Editing an antibody Fv against a bacterial plasmid stabilization protein

The starting design is an antibody Fv that sits on its target, a bacterial plasmid stabilization protein, by way of its heavy chain. Every structure and outcome here is computed rather than measured, with effects on binding predicted from modelled interfaces.

Target sequence: MISLPHYTTQAAEDLKRIEKMTAQRILDKVDFYCRQSNPLHYAKKLTNFSGGRYRFRVGDYRVIFDLDERGNIIILVILTVRHRREAYD

Starting design: VH: QVQLVQSGGEVKKPGASVKVSCKASGYSFLVDAISWVRQAPGQGLEWMGWIIALFDKINYEQKFQGRVTMTTDTSTGTAYMELRSLTSDDTAVYYCARYYYNWLFYTIILEEPVWGQGTTVTVSS VL: DIQLTQSPDSLAVSLGERATINCKSSQSLFFSKDQKNQLAWYQQKPGQPPKLLIYWASTRASGVPDRFSGSGSGTDFTLTISSLQAEDVAVYYCQQALGGTLTFGGGTKVDIK

Computed backbone of the complex, before any changes:
Amino acid sequence: MISLPHYTTQAAEDLKRIEKMTAQRILDKVDFYCRQSNPLHYAKKLTNFSGGRYRFRVGDYRVIFDLDERGNIIILVILTVRHRREAYD
Amino acid sequence: QVQLVQSGGEVKKPGASVKVSCKASGYSFLVDAISWVRQAPGQGLEWMGWIIALFDKINYEQKFQGRVTMTTDTSTGTAYMELRSLTSDDTAVYYCARYYYNWLFYTIILEEPVWGQGTTVTVSS
Amino acid sequence: DIQLTQSPDSLAVSLGERATINCKSSQSLFFSKDQKNQLAWYQQKPGQPPKLLIYWASTRASGVPDRFSGSGSGTDFTLTISSLQAEDVAVYYCQQALGGTLTFGGGTKVDIK
Repeated sequence: MISLPHYTTQAAEDLKRIEKMTAQRILDKVDFYCRQSNPLHYAKKLTNFSGGRYRFRVGDYRVIFDLDERGNIIILVILTVRHRREAYD
Repeated sequence: QVQLVQSGGEVKKPGASVKVSCKASGYSFLVDAISWVRQAPGQGLEWMGWIIALFDKINYEQKFQGRVTMTTDTSTGTAYMELRSLTSDDTAVYYCARYYYNWLFYTIILEEPVWGQGTTVTVSS
Repeated sequence: DIQLTQSPDSLAVSLGERATINCKSSQSLFFSKDQKNQLAWYQQKPGQPPKLLIYWASTRASGVPDRFSGSGSGTDFTLTISSLQAEDVAVYYCQQALGGTLTFGGGTKVDIK
């Protein structure tokens, strides 16, 4: 069926630190991507990580995720452009 | 594997309050809806409300508005339901259930709920 | 407020025969944004929490036997057990999720005749 995103504790904490309306936009957009027939079409694969990490782009934010063994999307962290430069550029 | 483990059974007197806990293990529920449902002996399932910890998003069933308070403790991954001014009609098994929430359409997703084991609350004089 | 009415209240069916349970909603459960009826069916055995059988009115949950099927749309919904087995003795509930509430029908007890 459609893959539903799972948020880690860290990703949820990241959302709590973001202004409410922006956090809602991030949640809305992630749900939109995950409902598409191929969510990975909207993602970029990150090359510097074992395990095949990916990111969605939502405005100035990057939503970093993995796939589990069943293909479920696991949202790991949510970063601004600044944090993206440090780890996920 | 999300698992919901509820607090133990309680015996209360009329007029008291009860607070039932529901602890998620193995996964965060911060963006999911935690629903509370009760079932009196020999009766059907009665929905009481749900809460999403993120932004304290809450929806109570009208019957319980004013008597119920749903909260979460994000540091322990625990949801709580407190029911006040108890009567014998509140004797029931109380369940928590986790549902996914659709942030695009603002709806509860009925697919793959996870249920706690239930907590028996007995109200007697 | 959306009210769900189940019928019958109880039902006795011979092993291998068809059981039919109805759920009627006081208003349409069709949600235009996702094009789905916001209706689920649950099975509950004594001492256990409810178990999901059907969601979106007609989609069978994972691991649920093919003899369970859901049909209907709008306000009228049906759960069918095509060939009743001994382990199907339980109480069955419909549940709606339109408008952010999660109310249940009154339940239908299914027994072997």

Antibody residues are marked HC (heavy chain) or LC (light chain) and numbered sequentially along each chain. In CDR-H1, HC Tyr27, HC Leu30 and HC Val31 rest on target His6, Ala12 and Tyr7, respectively. In CDR-H2, HC Leu54 and HC Phe55 cover helical residues between target Leu15 and Ala23, while the framework residue HC Thr74 hydrogen-bonds to target Lys16. CDR-H3 spans two patches: HC Tyr100 meets the target's N-terminal loop, and HC Trp103, HC Leu104 and HC Tyr106 meet the target helix bearing Leu27, Asp28, Asp31 and Phe32. This design is the current lead until a mutant betters it.

1. The first mutant has serine in place of HC Leu30, which rests against target Ala12. Predicted binding is about the same, and the edit is not kept. Serine only grazes Ala12, but HC Ser28 now lies against target Thr9, which may offset the lost hydrophobic contact.

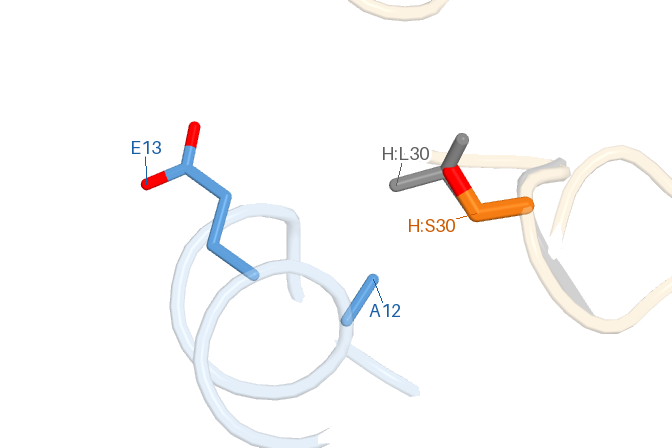
Serine (orange) in place of HC Leu30 (gray), with target Ala12 and Glu13 in blue. Here and below, any dashes link polar atoms that lie close in one sampled model; some don't hold up in repeat predictions, and the text doesn't count them.

2. Arginine goes in place of HC Ser28, which lightly brushes target Tyr7, Thr8, Thr9 and Ala12. The edit is predicted to impair binding severely and is discarded. The mutant cannot be placed reliably on the target; a long, charged side chain may not fit so near the target's loop.

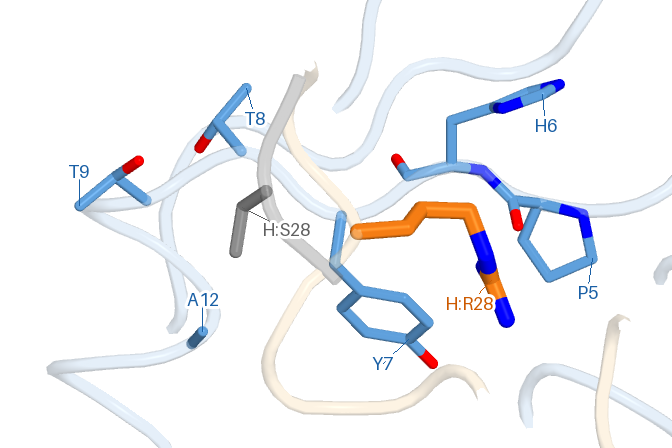
Arginine in place of HC Ser28, overlaid on the earlier pose, with target Pro5 to Thr9 and Ala12.

3. This mutant carries glutamate in place of HC Tyr27, which lies against target His6. Binding is predicted to change little, so the current lead stands. Glutamate skims target His6 and Thr9, and HC Tyr106 loses its hydrogen bond to target Asp28. Neither the ring nor that bond appears essential.

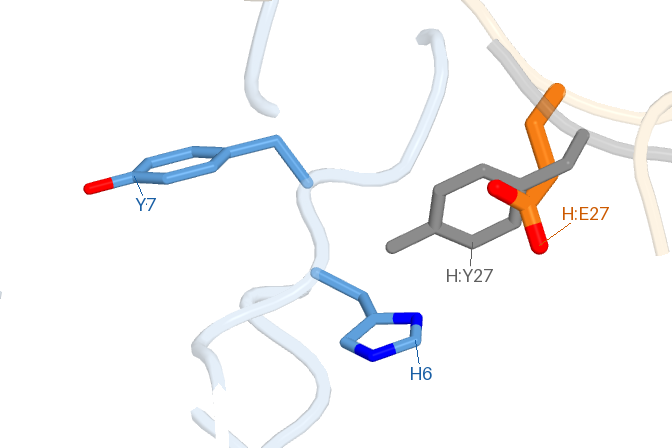
Glutamate in place of HC Tyr27, with target His6 and Tyr7.

4. Phenylalanine in place of HC Tyr27 removes just the hydroxyl from the residue beside target His6. The edit is predicted to be roughly neutral and is not adopted. Phenylalanine makes no persistent target contact, again suggesting that this position contributes little.

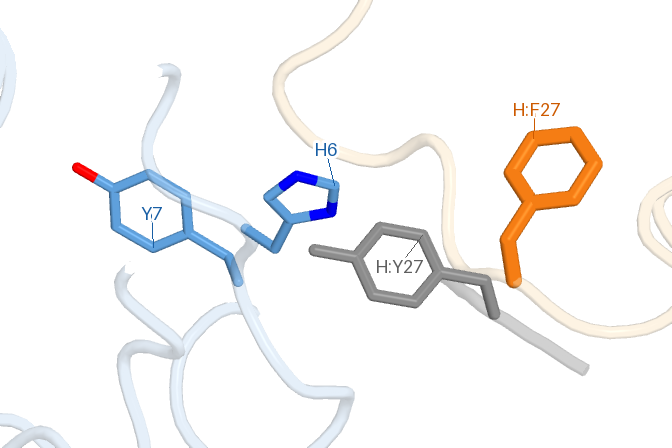
Phenylalanine in place of HC Tyr27, with target His6 and Tyr7.

5. In CDR-H2, arginine stands in place of HC Leu54, which nestles against target Leu15 and Lys16. This is predicted to impair binding greatly, and leucine stays. No dependable bound arrangement emerges. A positive charge probably suits neither the nonpolar Leu15 nor the like-charged Lys16.

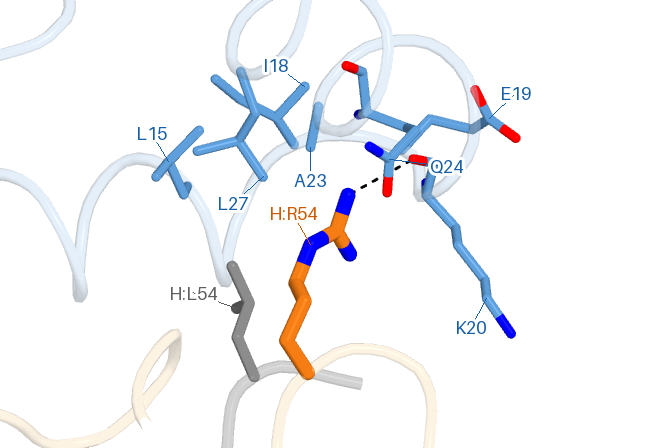
Arginine in place of HC Leu54, with target residues including Leu15, Lys20 and Ala23.

6. In CDR-H3, glutamate goes in place of HC Tyr101, which has only glancing contact with target Asp31. The edit is predicted to impair binding sharply and is dropped. The mutant's placement is uncertain, and so faint a contact does not explain the loss. The ring may support the loop's shape, or the new carboxylate may repel Asp31.

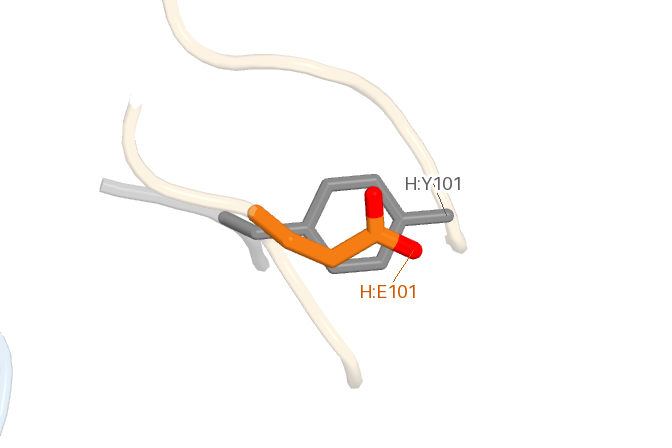
Glutamate in place of HC Tyr101, with no target residue near enough to draw.

7. Glutamine in place of HC Glu111 neutralizes a CDR-H3 residue that has no lasting contact with the target. The edit is predicted to improve binding greatly, and this mutant becomes the current lead. Glutamine settles against target Leu4, although HC Leu54 loses contact with target Lys16 and HC Tyr106 loses its bond to target Asp28. An amide likely sheds water beside leucine more easily than a carboxylate does.

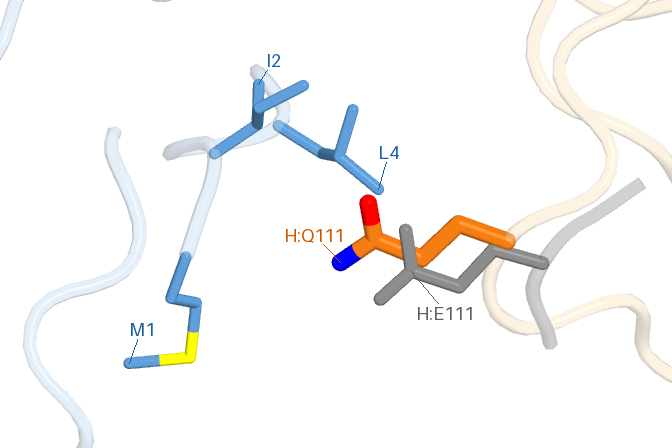
Glutamine in place of HC Glu111, with target Met1, Ile2 and Leu4.

8. With HC Gln111 retained, valine goes in place of HC Trp103, which leans on target Leu27 and hydrogen-bonds through its backbone to target Asp31. Predicted binding is severely impaired, so tryptophan stays. The modelled complex is unreliable; valine is probably too small to cover the same helical surface.

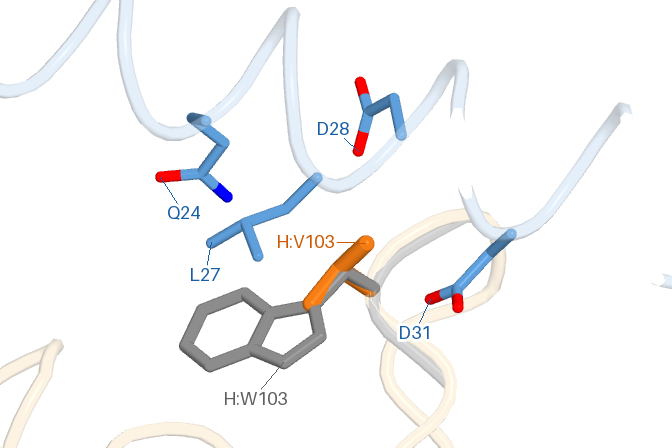
Valine in place of HC Trp103, overlaid on the earlier pose, with target Gln24, Leu27, Asp28 and Asp31.

9. This mutant has aspartate in place of HC Phe55, which lies along target Lys20 in the current lead. The edit is predicted to impair binding heavily and is set aside. No trustworthy pose is found. Although aspartate could in principle pair with lysine, the site seems to prefer a ring against the lysine's hydrocarbon stem.

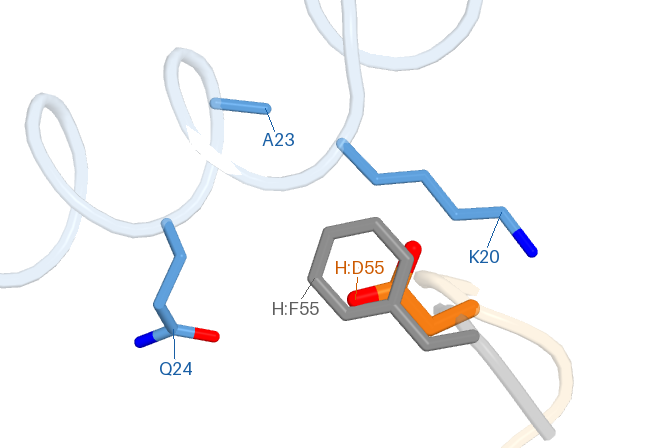
Aspartate in place of HC Phe55, with target Lys20, Ala23 and Gln24.

10. Isoleucine in place of HC Trp103 puts a branched aliphatic group at the position that meets target Leu27 and Asp31. It is predicted to impair binding greatly, and the current lead stands. As with valine, the mutant has no well-defined placement, suggesting that hydrophobicity alone is insufficient.

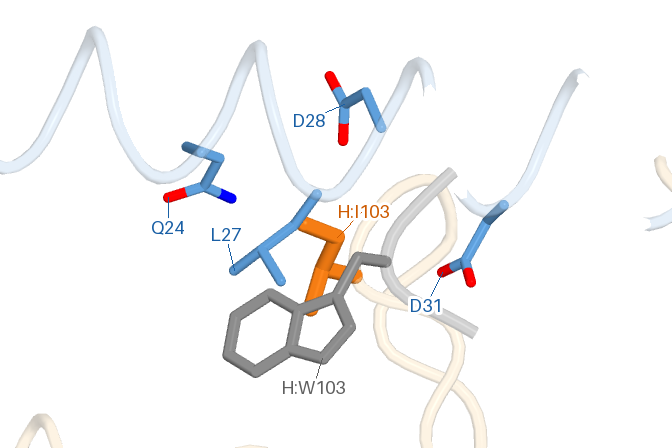
Isoleucine in place of HC Trp103, overlaid on the earlier pose, with target Gln24, Leu27, Asp28 and Asp31.

11. Arginine goes in place of HC Asn102, which just reaches target Asp31 and Arg35. The edit is predicted to impair binding strongly and is not kept. The new positive charge lies close to Arg35, and repulsion probably outweighs any attraction to Asp31.

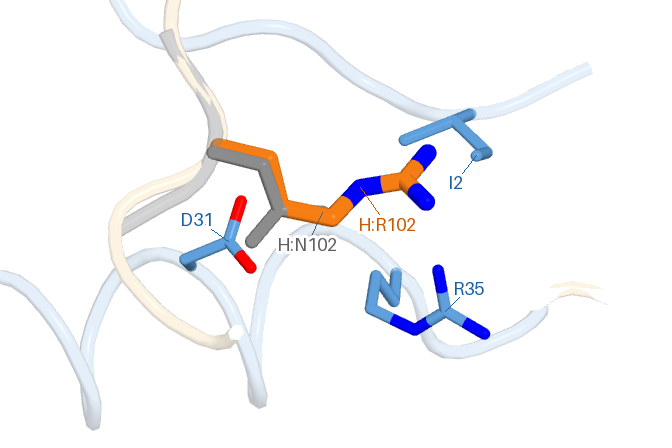
Arginine in place of HC Asn102, with target Ile2, Asp31 and Arg35.

12. Phenylalanine in place of HC Trp103 offers a different aromatic residue to target Leu27 and Asp31. This is predicted to impair binding severely, and tryptophan is retained. Both the Leu27 contact and the backbone bond to Asp31 survive, so the contacts do not explain the result. The indole's greater size or particular shape may matter.

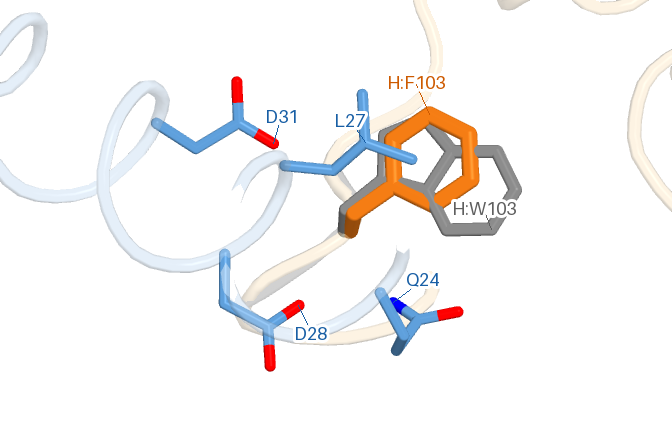
Phenylalanine in place of HC Trp103, with target Gln24, Leu27, Asp28 and Asp31.

13. Histidine stands in place of HC Tyr100, which touches target Leu4 and His6 and hydrogen-bonds to the latter. The edit is predicted to improve binding and joins HC Gln111 in the current lead. Histidine keeps only the Leu4 contact, while HC Gln111 gains a hydrogen bond to the backbone of target Ile2. The smaller ring may let the target's N-terminus settle closer.

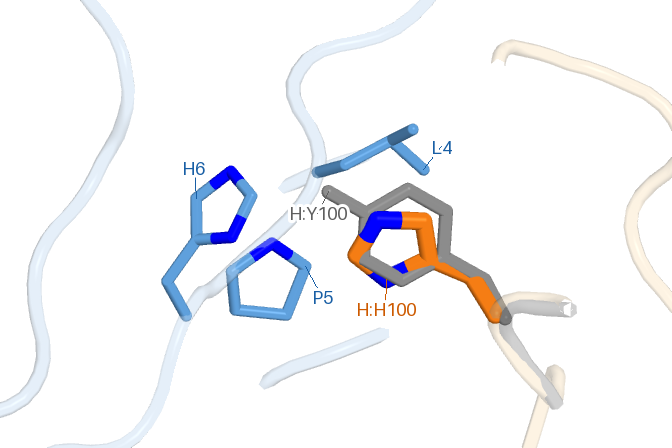
Histidine in place of HC Tyr100, with target Leu4, Pro5 and His6.

14. Serine in place of HC Asn102 shortens the side chain that grazes target Asp31 and Arg35. Binding is predicted to improve, making this mutant the current lead. Serine hydrogen-bonds to both residues, and HC Leu104 now touches Asp31 and bonds to it through its backbone. A compact hydroxyl, able to donate and accept hydrogen bonds, plausibly suits this oppositely charged pair.

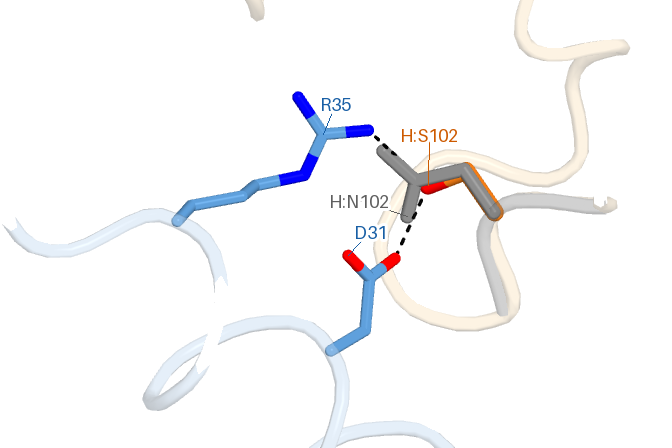
Serine in place of HC Asn102, with target Asp31 and Arg35.

15. Aspartate goes in place of HC Leu30, which now contacts target Ala12 and Lys16. Predicted binding is essentially unchanged, and leucine stays. Aspartate keeps both contacts and forms a salt bridge with Lys16, but it also lies near target Glu13, so attraction and repulsion may cancel.

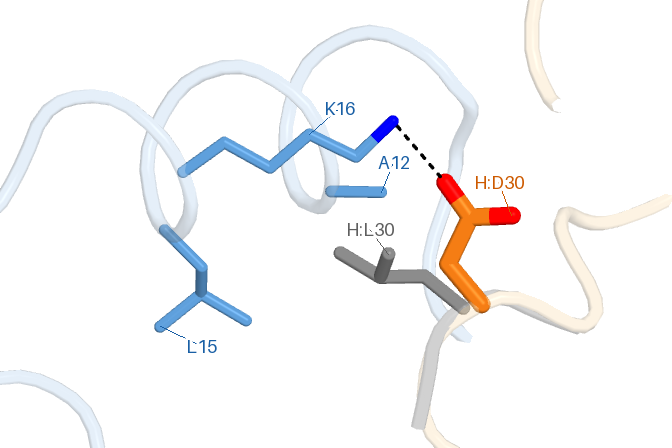
Aspartate in place of HC Leu30, with target Ala12, Leu15 and Lys16.

The best design overall carries histidine in place of HC Tyr100, serine in place of HC Asn102 and glutamine in place of HC Glu111. Together these CDR-H3 edits are predicted to improve binding greatly over the start, and the interface is modelled with confidence.

Final design: VH: QVQLVQSGGEVKKPGASVKVSCKASGYSFLVDAISWVRQAPGQGLEWMGWIIALFDKINYEQKFQGRVTMTTDTSTGTAYMELRSLTSDDTAVYYCARYHYSWLFYTIILQEPVWGQGTTVTVSS VL: DIQLTQSPDSLAVSLGERATINCKSSQSLFFSKDQKNQLAWYQQKPGQPPKLLIYWASTRASGVPDRFSGSGSGTDFTLTISSLQAEDVAVYYCQQALGGTLTFGGGTKVDIK

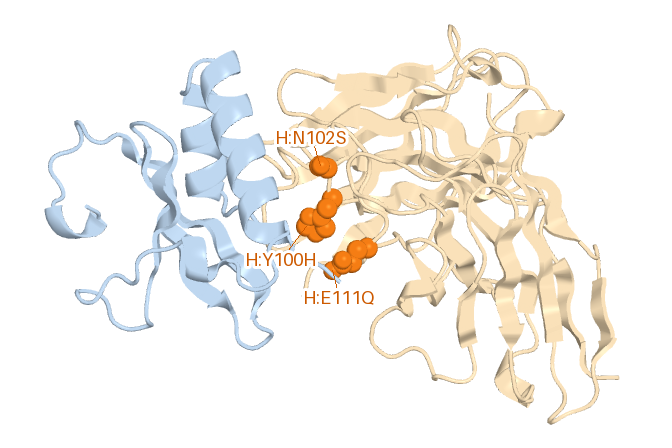
The whole final complex, with the target pale blue, the antibody pale orange and the side chains that differ from the start as orange spheres.

Against this target, the predictions favor a CDR-H3 that holds both the N-terminus and the helix around target Asp31. At the nonpolar target residues Met1, Ile2 and Leu4, they prefer neutral glutamine at HC 111 and histidine at HC 100, with further contacts from HC Ile109, HC Glu112 and LC Trp56. On the helix, they prefer a small hydroxyl at HC 102 and tryptophan at HC 103, flanked by HC Leu104 and HC Phe105. They also favor keeping tyrosine at HC 101 and hydrophobic side chains at HC 54 and HC 55, whereas HC 27 and HC 30 tolerate the edits tried without benefit. The predictions disfavor arginine at HC 28, HC 54 or HC 102, acidic side chains at HC 55, HC 101 or HC 111, and smaller hydrophobic residues in place of HC Trp103.